Designing a minibinder for an archaeal helix-turn-helix protein

The target is a helix-turn-helix domain protein from Candidatus Prometheoarchaeum syntrophicum.

Target sequence: MESVQDYSSIKQDKVSLLLGPDLVKVAKALSSPTRQKILRFLSEGPLDISAIAKKLNQTEANSSAQLAILQKSGLVISRYEPGNHGVRKICELRYNAIDIDLINA

Starting binder, 79 residues: MSKLNLTLDEFKDRISSLVDFEGLEGFDKTANLIDNMPYDEMSSSDKKKAKKLSDKFFKAIVKDDKKKAKDALKKLAKL

Folding the sequences together gives this model.
């Protein structure tokens, strides 16, 4: 069996979740109106943390922490790009849709 | 639309009561309080401390370091 994981290309169209611990983690990430707004912004394309914080009218420190919660749940991926005076964290959706399968759990 | 207009004492009381910020909406409440600190009620020295502690709190959340995050909150409650 051939299986190659390419971390630079981990974006996917959809994730299917069964009842269980993975669903709990995703549900906790989605339970925040702030984090739902972040997901809506990212549905329009990748954004760096500064742009997300500006759209939320929140500090960059707060937005970075919100994004960390989304990354730990698997809903957001990020990459670092060189900037003028440091690195920029570019965030984007890992998935376009989430299916929750209540029957085959 | 409405800005949260807390006195410093009210801010410290609310931060002290947020023991478990990992709940469904607990982190958002804590983060909103920190983003809306009553800087107008603080000396220049307290403003500098508050900014450092705020950065420590959010960086600790990014690193998943719950002990440092709670320590920063406790110090914010004592300003």
């Amino acid at each position: 069996m051939e299986s190659v994981q390419d971390y630079s290309s981990i974006k996917q169209d959809k994730v299917s979740l069964l009842l269980g611990p993975d669903l709990v983690k995703v549900a906790k990430a989605l339970s925040s109106p702030t984090r739902q707004k972040i997901l809506r912004f990212l549905s329009e394309g990748p954004l760096d943390i500064s742009a997300i914080a500006k759209k939320l009218n929140q500090t960059e420190a707060n937005s970075s922490a919100q994004l960390a919660i989304l990354q730990k749940s698997g809903l957001v991926i990020s990459r670092y790009e060189p900037g003028n005076h440091g690195v920029r964290k570019i965030c984007e959706l890992r998935y376009n849709a989430i299916d929750i399968d209540l029957i085959n759990a | 639309m409405s800005k949260l207009n807390l006195t410093l004492d009210e801010f410290k009381d609310r931060i002290s009561s947020l023991v478990d910020f990992e709940g469904l909406e607990g982190f958002d409440k804590t983060a909103n309080l920190i983003d809306n600190m009553p800087y107008d009620e603080m000396s220049s020295s307290d403003k500098k401390k508050a900014k450092k502690l705020s950065d420590k709190f959010f960086k600790a959340i990014v690193k998943d370091d719950k002990k440092k995050a709670k320590d920063a909150l406790k110090k914010l409650a004592k300003l």

The site is mostly helical, spanning the target's K28 to R35 and Q58 to K72. The binder initially meets it with F27, D28 and D35 from helix 2, F58, I61 and V62 from helix 3, and D64 from a loop. All structures and outcomes here are computed predictions of the interface, not measurements. Each mutant is made from and compared with the best design so far, called the reference.

1. What does D to E at binder position 64 do? The mutant ranks about the same, and the reference stays. Both side chains rest against the target's K72 and form a salt bridge with it, so this loop seems to accept either length of acid.

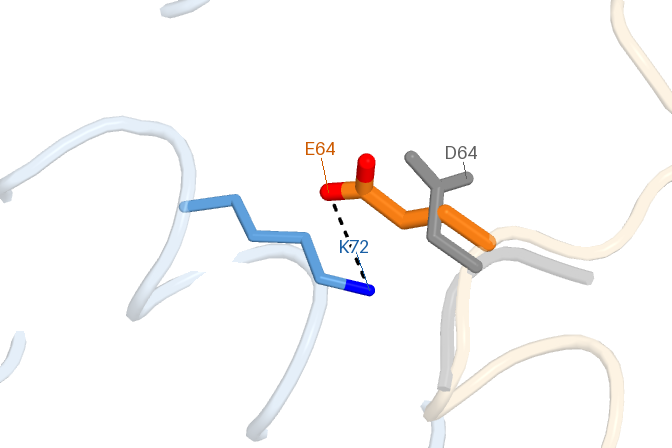
D to E at position 64 beside target K72, with the old side chain gray, the new one orange and target residues blue. In every panel, a dashed line is a polar contact in that particular model; some don't hold up in repeat predictions, and the text doesn't count them.

2. How does F to K at position 58 fare? It ranks far worse and is dropped. In the reference, F58 of helix 3 lies against the target's A61, N62 and A65, whereas the mutant cannot be placed reliably. A flexible, charged lysine is probably a poor substitute for a flat ring over those alanines.

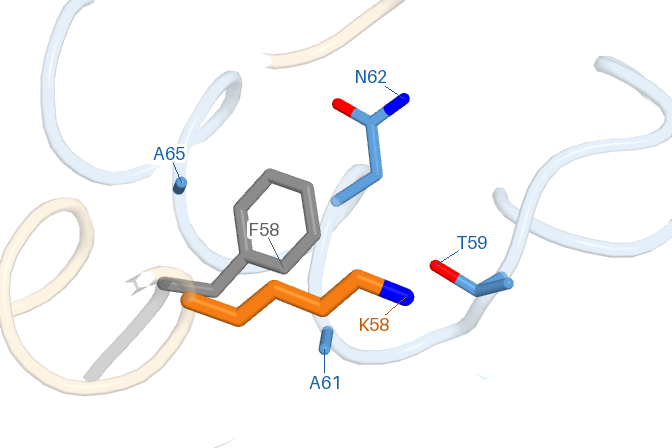
F to K at position 58, overlaid on the earlier pose, with target T59, A61, N62 and A65.

3. What follows from D to E at position 28? The mutant ranks worse, so aspartate stays. From helix 2, D28 hydrogen-bonds to the target's S32 and Q66 and forms a salt bridge with R35. Glutamate keeps the charge, yet the binder's placement becomes uncertain. Its extra length may suit this polar cluster less well.

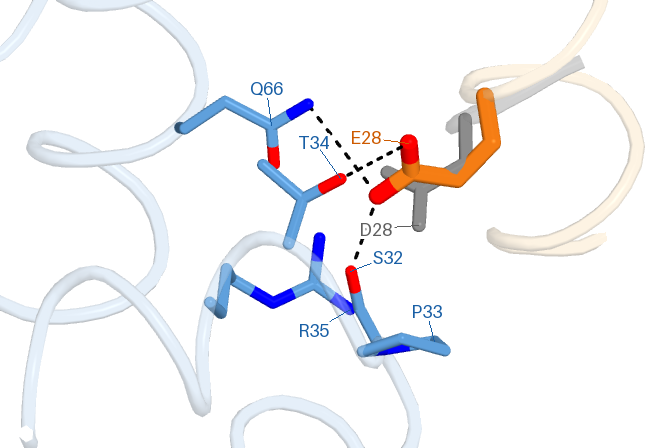
D to E at position 28, with target S32, R35 and Q66.

4. What about L to M at position 24, F to H at 27 and V to L at 62? Together they rank worse and are discarded. In the reference, L24 grazes the target's S31 and R35, F27 covers A65, Q66 and I69, and V62 meets S64, A65 and A68. The mutant has no dependable pose. Histidine's polarity could weaken the nonpolar contact, but no edit is tested alone.

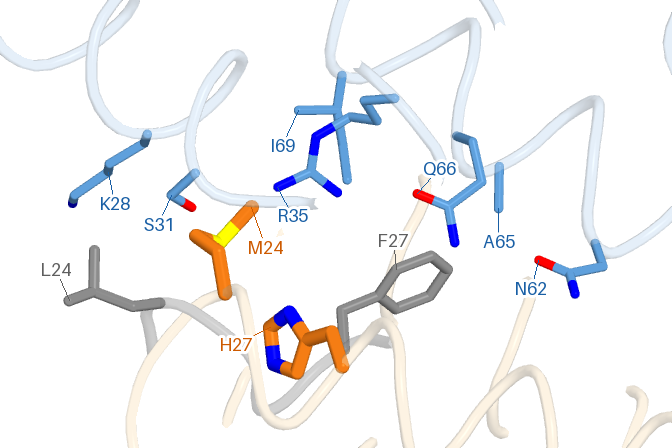
L to M at position 24 and F to H at 27, with target S31, R35, A65, Q66 and I69.

5. How do F to Y at position 27, A to E at 31 and F to H at 58 compare? This mutant ranks far worse and is not kept. Both phenylalanines around the target's A65 become more polar, and a charge replaces the alanine that skims the target's N62 and Q66. Any of these could contribute, and the predicted arrangement is too uncertain to say which.

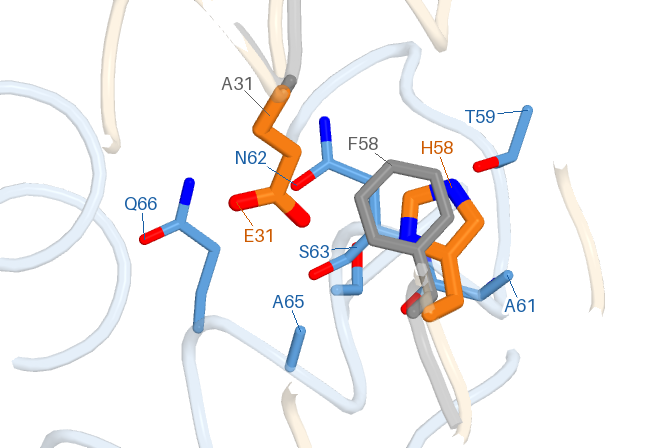
F to H at position 58 and A to E at 31, overlaid on the earlier pose, with target A61, N62, A65 and Q66.

6. What is the effect of A to F at position 31? The ranking is essentially unchanged, as is the reference. Where alanine in helix 2 hardly reaches the target, phenylalanine lies across its N62, A65, Q66 and I69. The binder's F27 loses touch with Q66, however, so the new ring may largely be sharing surface already covered.

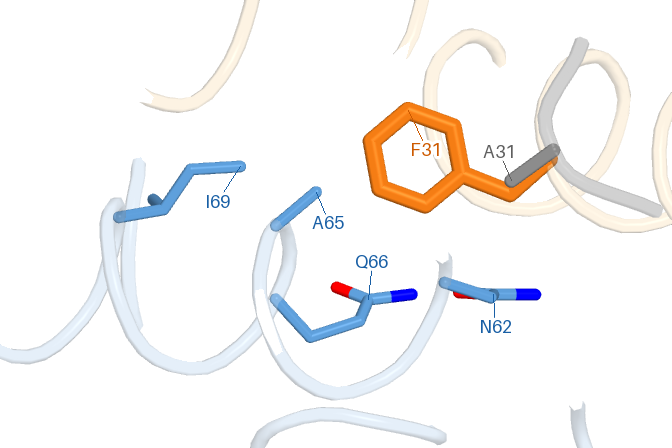
A to F at position 31, with target N62, A65, Q66 and I69.

7. And A to S at position 31? The mutant ranks better and becomes the reference. Serine's hydroxyl hydrogen-bonds to the target's Q66, and the binder shifts. Its D28 gives up hydrogen bonds to the target's S32 and Q66, while its D35 trades one to the backbone of T59 for one to Q58. The gain may come from the hydroxyl, the new pose or both.

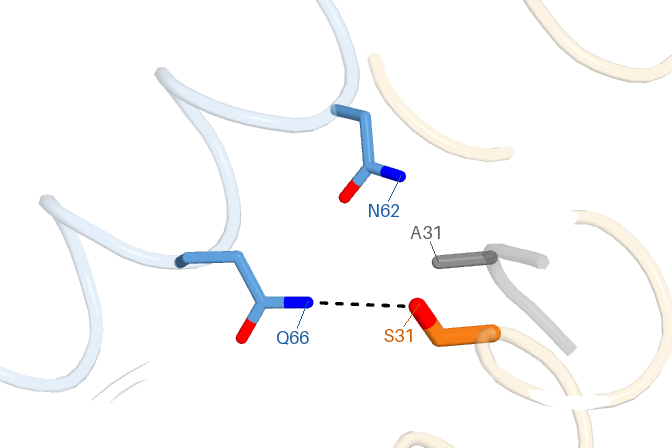
A to S at position 31, with target N62 and Q66.

8. Where does F to L at position 58 land? It ranks far worse, and phenylalanine remains. Leucine still meets the target's A61 and A65 but misses N62. The binder moves, taking its L24 off the target's K28 and I69 and its F27 off A65, although its D28 finds hydrogen bonds to S32 and T34. Hydrophobicity alone seems insufficient without a broad ring.

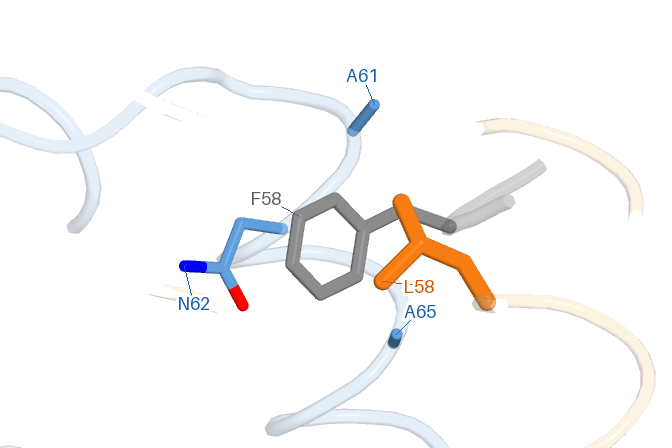
F to L at position 58, with target A61, N62 and A65.

9. What happens with D to Y at position 35? This one ranks far worse and is set aside. Aspartate in helix 2 hydrogen-bonds to the target's Q58 and N62. Tyrosine leans on both and bonds to N62 and Q66, while the binder's S31 loses its bond to Q66. The contacts alone do not explain the drop, though this polar patch may prefer an acid to a bulky ring.

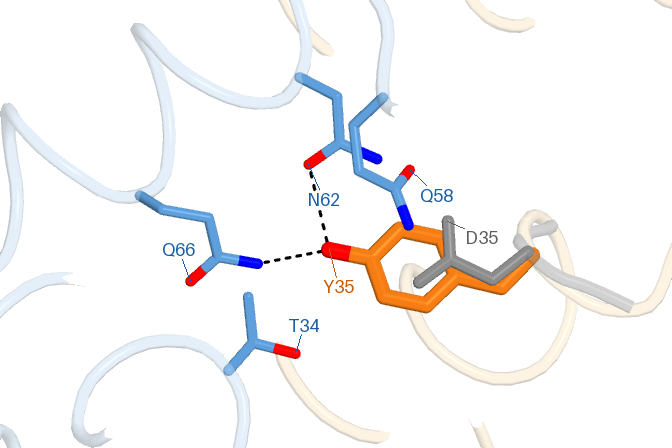
D to Y at position 35, with target T34, Q58, N62 and Q66.

10. What does F to Y at position 58 bring? It ranks level with the reference, which is retained. Tyrosine covers the target's A61, N62 and A65 just as phenylalanine does. This suggests that the six-membered aromatic ring is what counts and that the hydroxyl is tolerated.

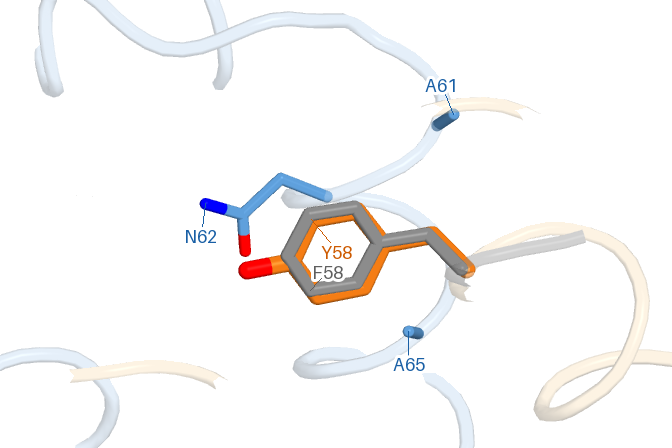
F to Y at position 58, with target A61, N62 and A65.

11. How do L to I at position 4, L to A at 18 and E to Y at 25 fare? They rank worse and go no further. None of the original residues contacts the target consistently, though the new Y25 reaches its P33. The binder shifts, and its D28 gains hydrogen bonds to the target's S32 and T34. Meanwhile its L24 leaves the target's K28 and I69, and its F27 leaves A65. That lost packing may be the cost, whichever edit causes it.

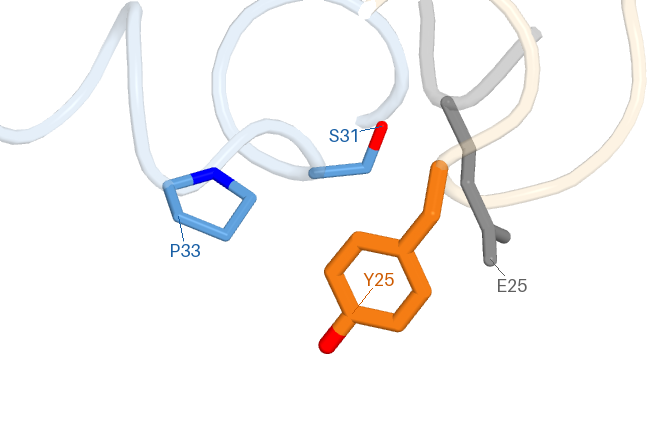
E to Y at position 25, with the old binder overlaid on the new pose, near target S31 and P33.

12. What comes of M to I at position 37? The mutant ranks worse, so methionine is kept. Neither side chain in this loop has a lasting target contact, yet the pose changes. The binder's D28 exchanges its salt bridge with the target's R35 for hydrogen bonds to S32 and T34, and its L24 again leaves K28 and I69. The effect is presumably indirect, perhaps through the loop's shape.

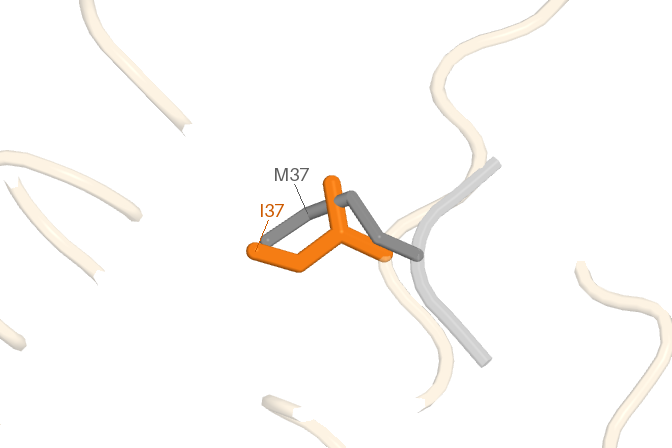
M to I at position 37, with the old binder overlaid on the new pose and no target residue close enough to draw.

13. What about D to E at position 35? It ranks better, and this mutant is the new reference. Aspartate bonds to the target's Q58 and N62, whereas glutamate bonds to T34, N62 and Q66 and rests against T34 and Q58. The longer acid appears to reach across both parts of the site. The binder's S31 loses its hydrogen bond to the target's Q66, so that bond is evidently dispensable here.

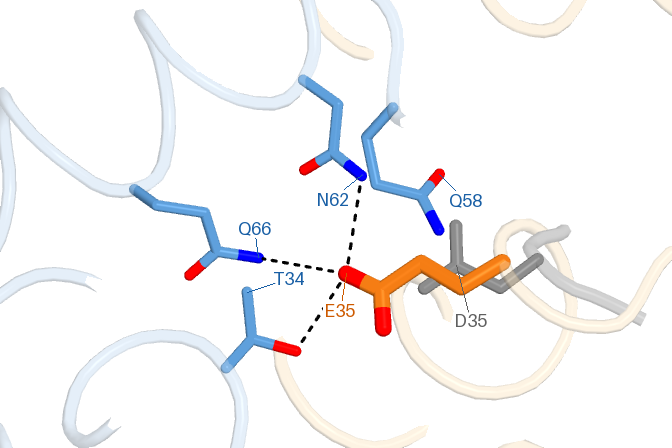
D to E at position 35, with target T34, Q58, N62 and Q66.

14. How do D to Q at position 28, D to Y at 55 and F to N at 58 compare? The combination ranks far worse and is rejected, and its docking is uncertain. It removes the charge paired with the target's R35 and the ring over A61, N62 and A65, and enlarges a residue that only brushes A61. Losing the ring fits the earlier results at binder position 58, but the edits cannot be separated.

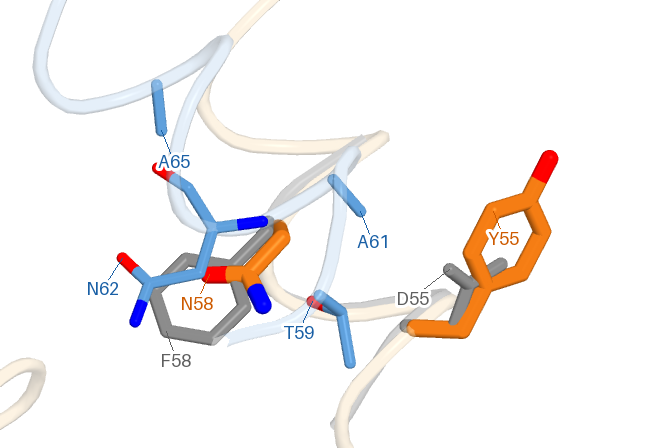
F to N at position 58 and D to Y at 55, overlaid on the earlier pose, with target T59, A61, N62 and A65.

15. What does E to H at position 35 do? The mutant ranks worse, leaving glutamate in place. Histidine only skims the target's Q58, and the hydrogen bonds to T34, N62 and Q66 disappear. The binder's L24 gains contact with the target's R35, apparently too little to compensate. The ring probably lacks the carboxylate's ability to accept hydrogen bonds from several directions.

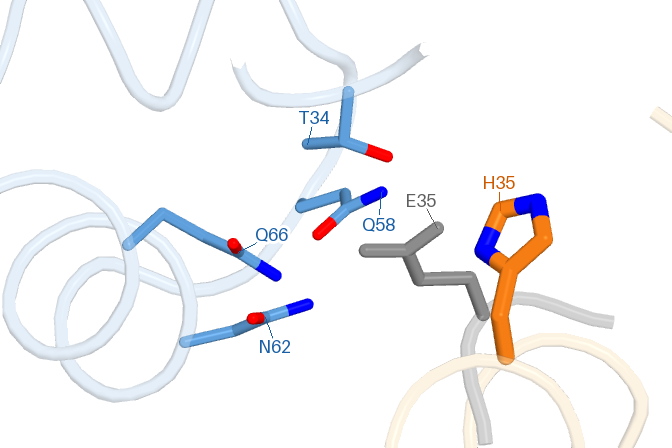
E to H at position 35, with target T34, Q58, N62 and Q66.

16. What follows from N to L at position 32, Y to K at 39 and K to E at 56? The mutant ranks much as the reference does and is not adopted. These positions stay clear of regular target contact before and after. The binder's D55 now hydrogen-bonds to the target's T59 and rests on T59 and A61, with no evident net benefit.

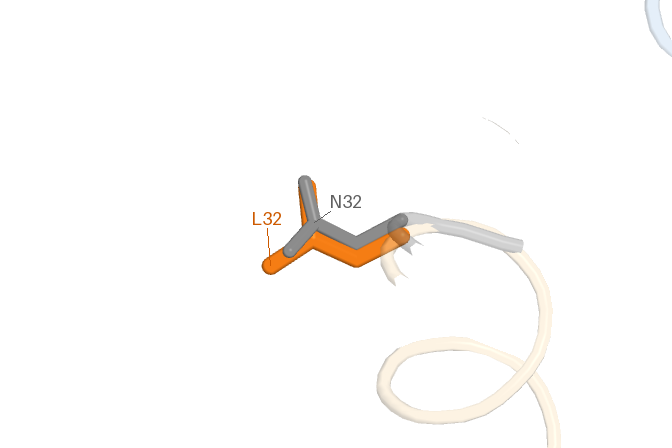
N to L at position 32, with no target residue close enough to draw.

17. Where do M to F at position 1, D to N at 28 and F to I at 58 land? They rank far worse and are abandoned. In the reference, M1 only grazes the target's P33, but D28 pairs with R35 and F58 covers A61, N62 and A65. No trustworthy pose emerges for the mutant. Losing the charge, the ring or both is a plausible cause.

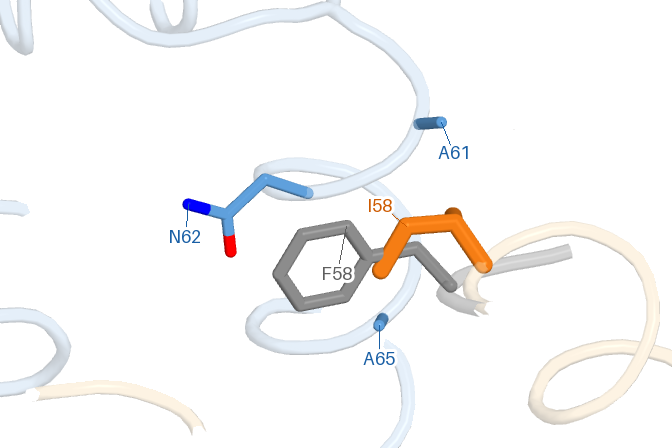
F to I at position 58, overlaid on the earlier pose, with target A61, N62 and A65.

18. How do M to Q at position 1, T to V at 30 and D to E at 64 fare? The mutant ranks better and takes over as the reference. Neither Q1 nor V30 holds a target contact. By now the binder's D64 has no consistent partner, and E64 restores the salt bridge to the target's K72. The binder's L24 also settles against the target's R35. Longer reach at 64 may help in this pose, but that edit alone made no difference earlier, so credit stays with the group.

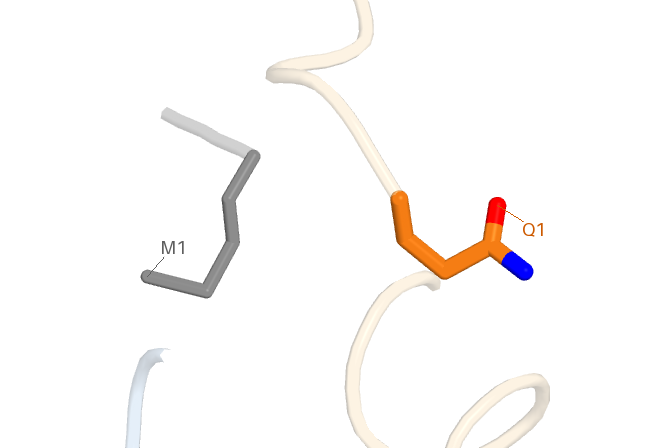
M to Q at position 1, with the old binder overlaid on the new pose and no target residue close enough to draw.

19. What happens with E to N at position 35, D to Y at 55 and F to Y at 58? The mutant ranks worse, and the reference stands. Glutamate's hydrogen bonds to the target's T34 and N62 give way to asparagine's faint contact with Q58 and N62. The binder's Y55 rests on the target's A61, and Y58 keeps phenylalanine's contacts. Since Y58 was neutral earlier, the shorter, uncharged residue at 35 is a likely cause, though Y55 may contribute.

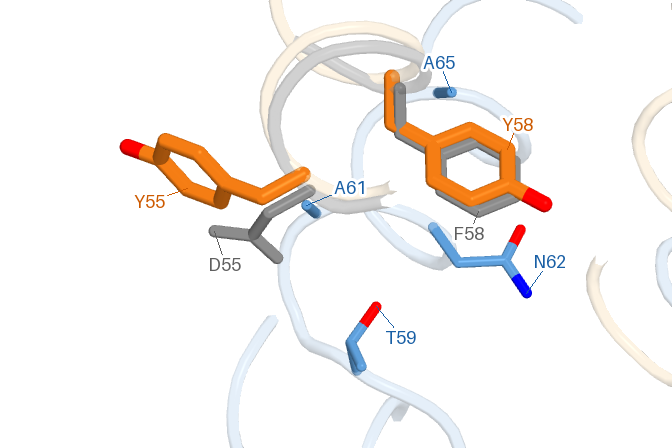
F to Y at position 58 and D to Y at 55, with target T59, A61, N62 and A65.

The best design overall is mutant 18, which ranks far better than the start and has a confidently predicted interface. It carries M to Q at position 1, T to V at 30, A to S at 31, D to E at 35 and D to E at 64.

Final sequence: QSKLNLTLDEFKDRISSLVDFEGLEGFDKVSNLIENMPYDEMSSSDKKKAKKLSDKFFKAIVKEDKKKAKDALKKLAKL

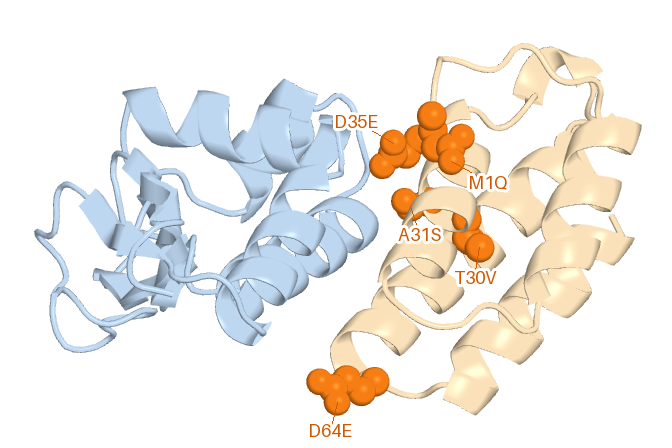
The final complex, with the target pale blue, the binder pale orange and side chains that differ from the start as orange spheres.

For this target, the predictions favor a nonpolar center flanked by acids. Binder position 58 needs phenylalanine or tyrosine over the target's A61, N62 and A65. The binder's F27, I61 and V62 complete the cover around the target's A65, and its L24 lies against the target's K28, R35 and I69, although these binder positions are never varied alone. Among the binder's polar positions, the predictions favor aspartate at 28 for the target's R35, glutamate at 35 for T34 and N62, and an acid at 64 long enough to reach K72. Serine is the preferred residue tried at 31.

The predictions argue against leucine or lysine at binder position 58, a longer acid at 28, and tyrosine or histidine at 35. They also disfavor edits, even away from the interface, that shift the binder and pull its L24 off the target's K28 and I69.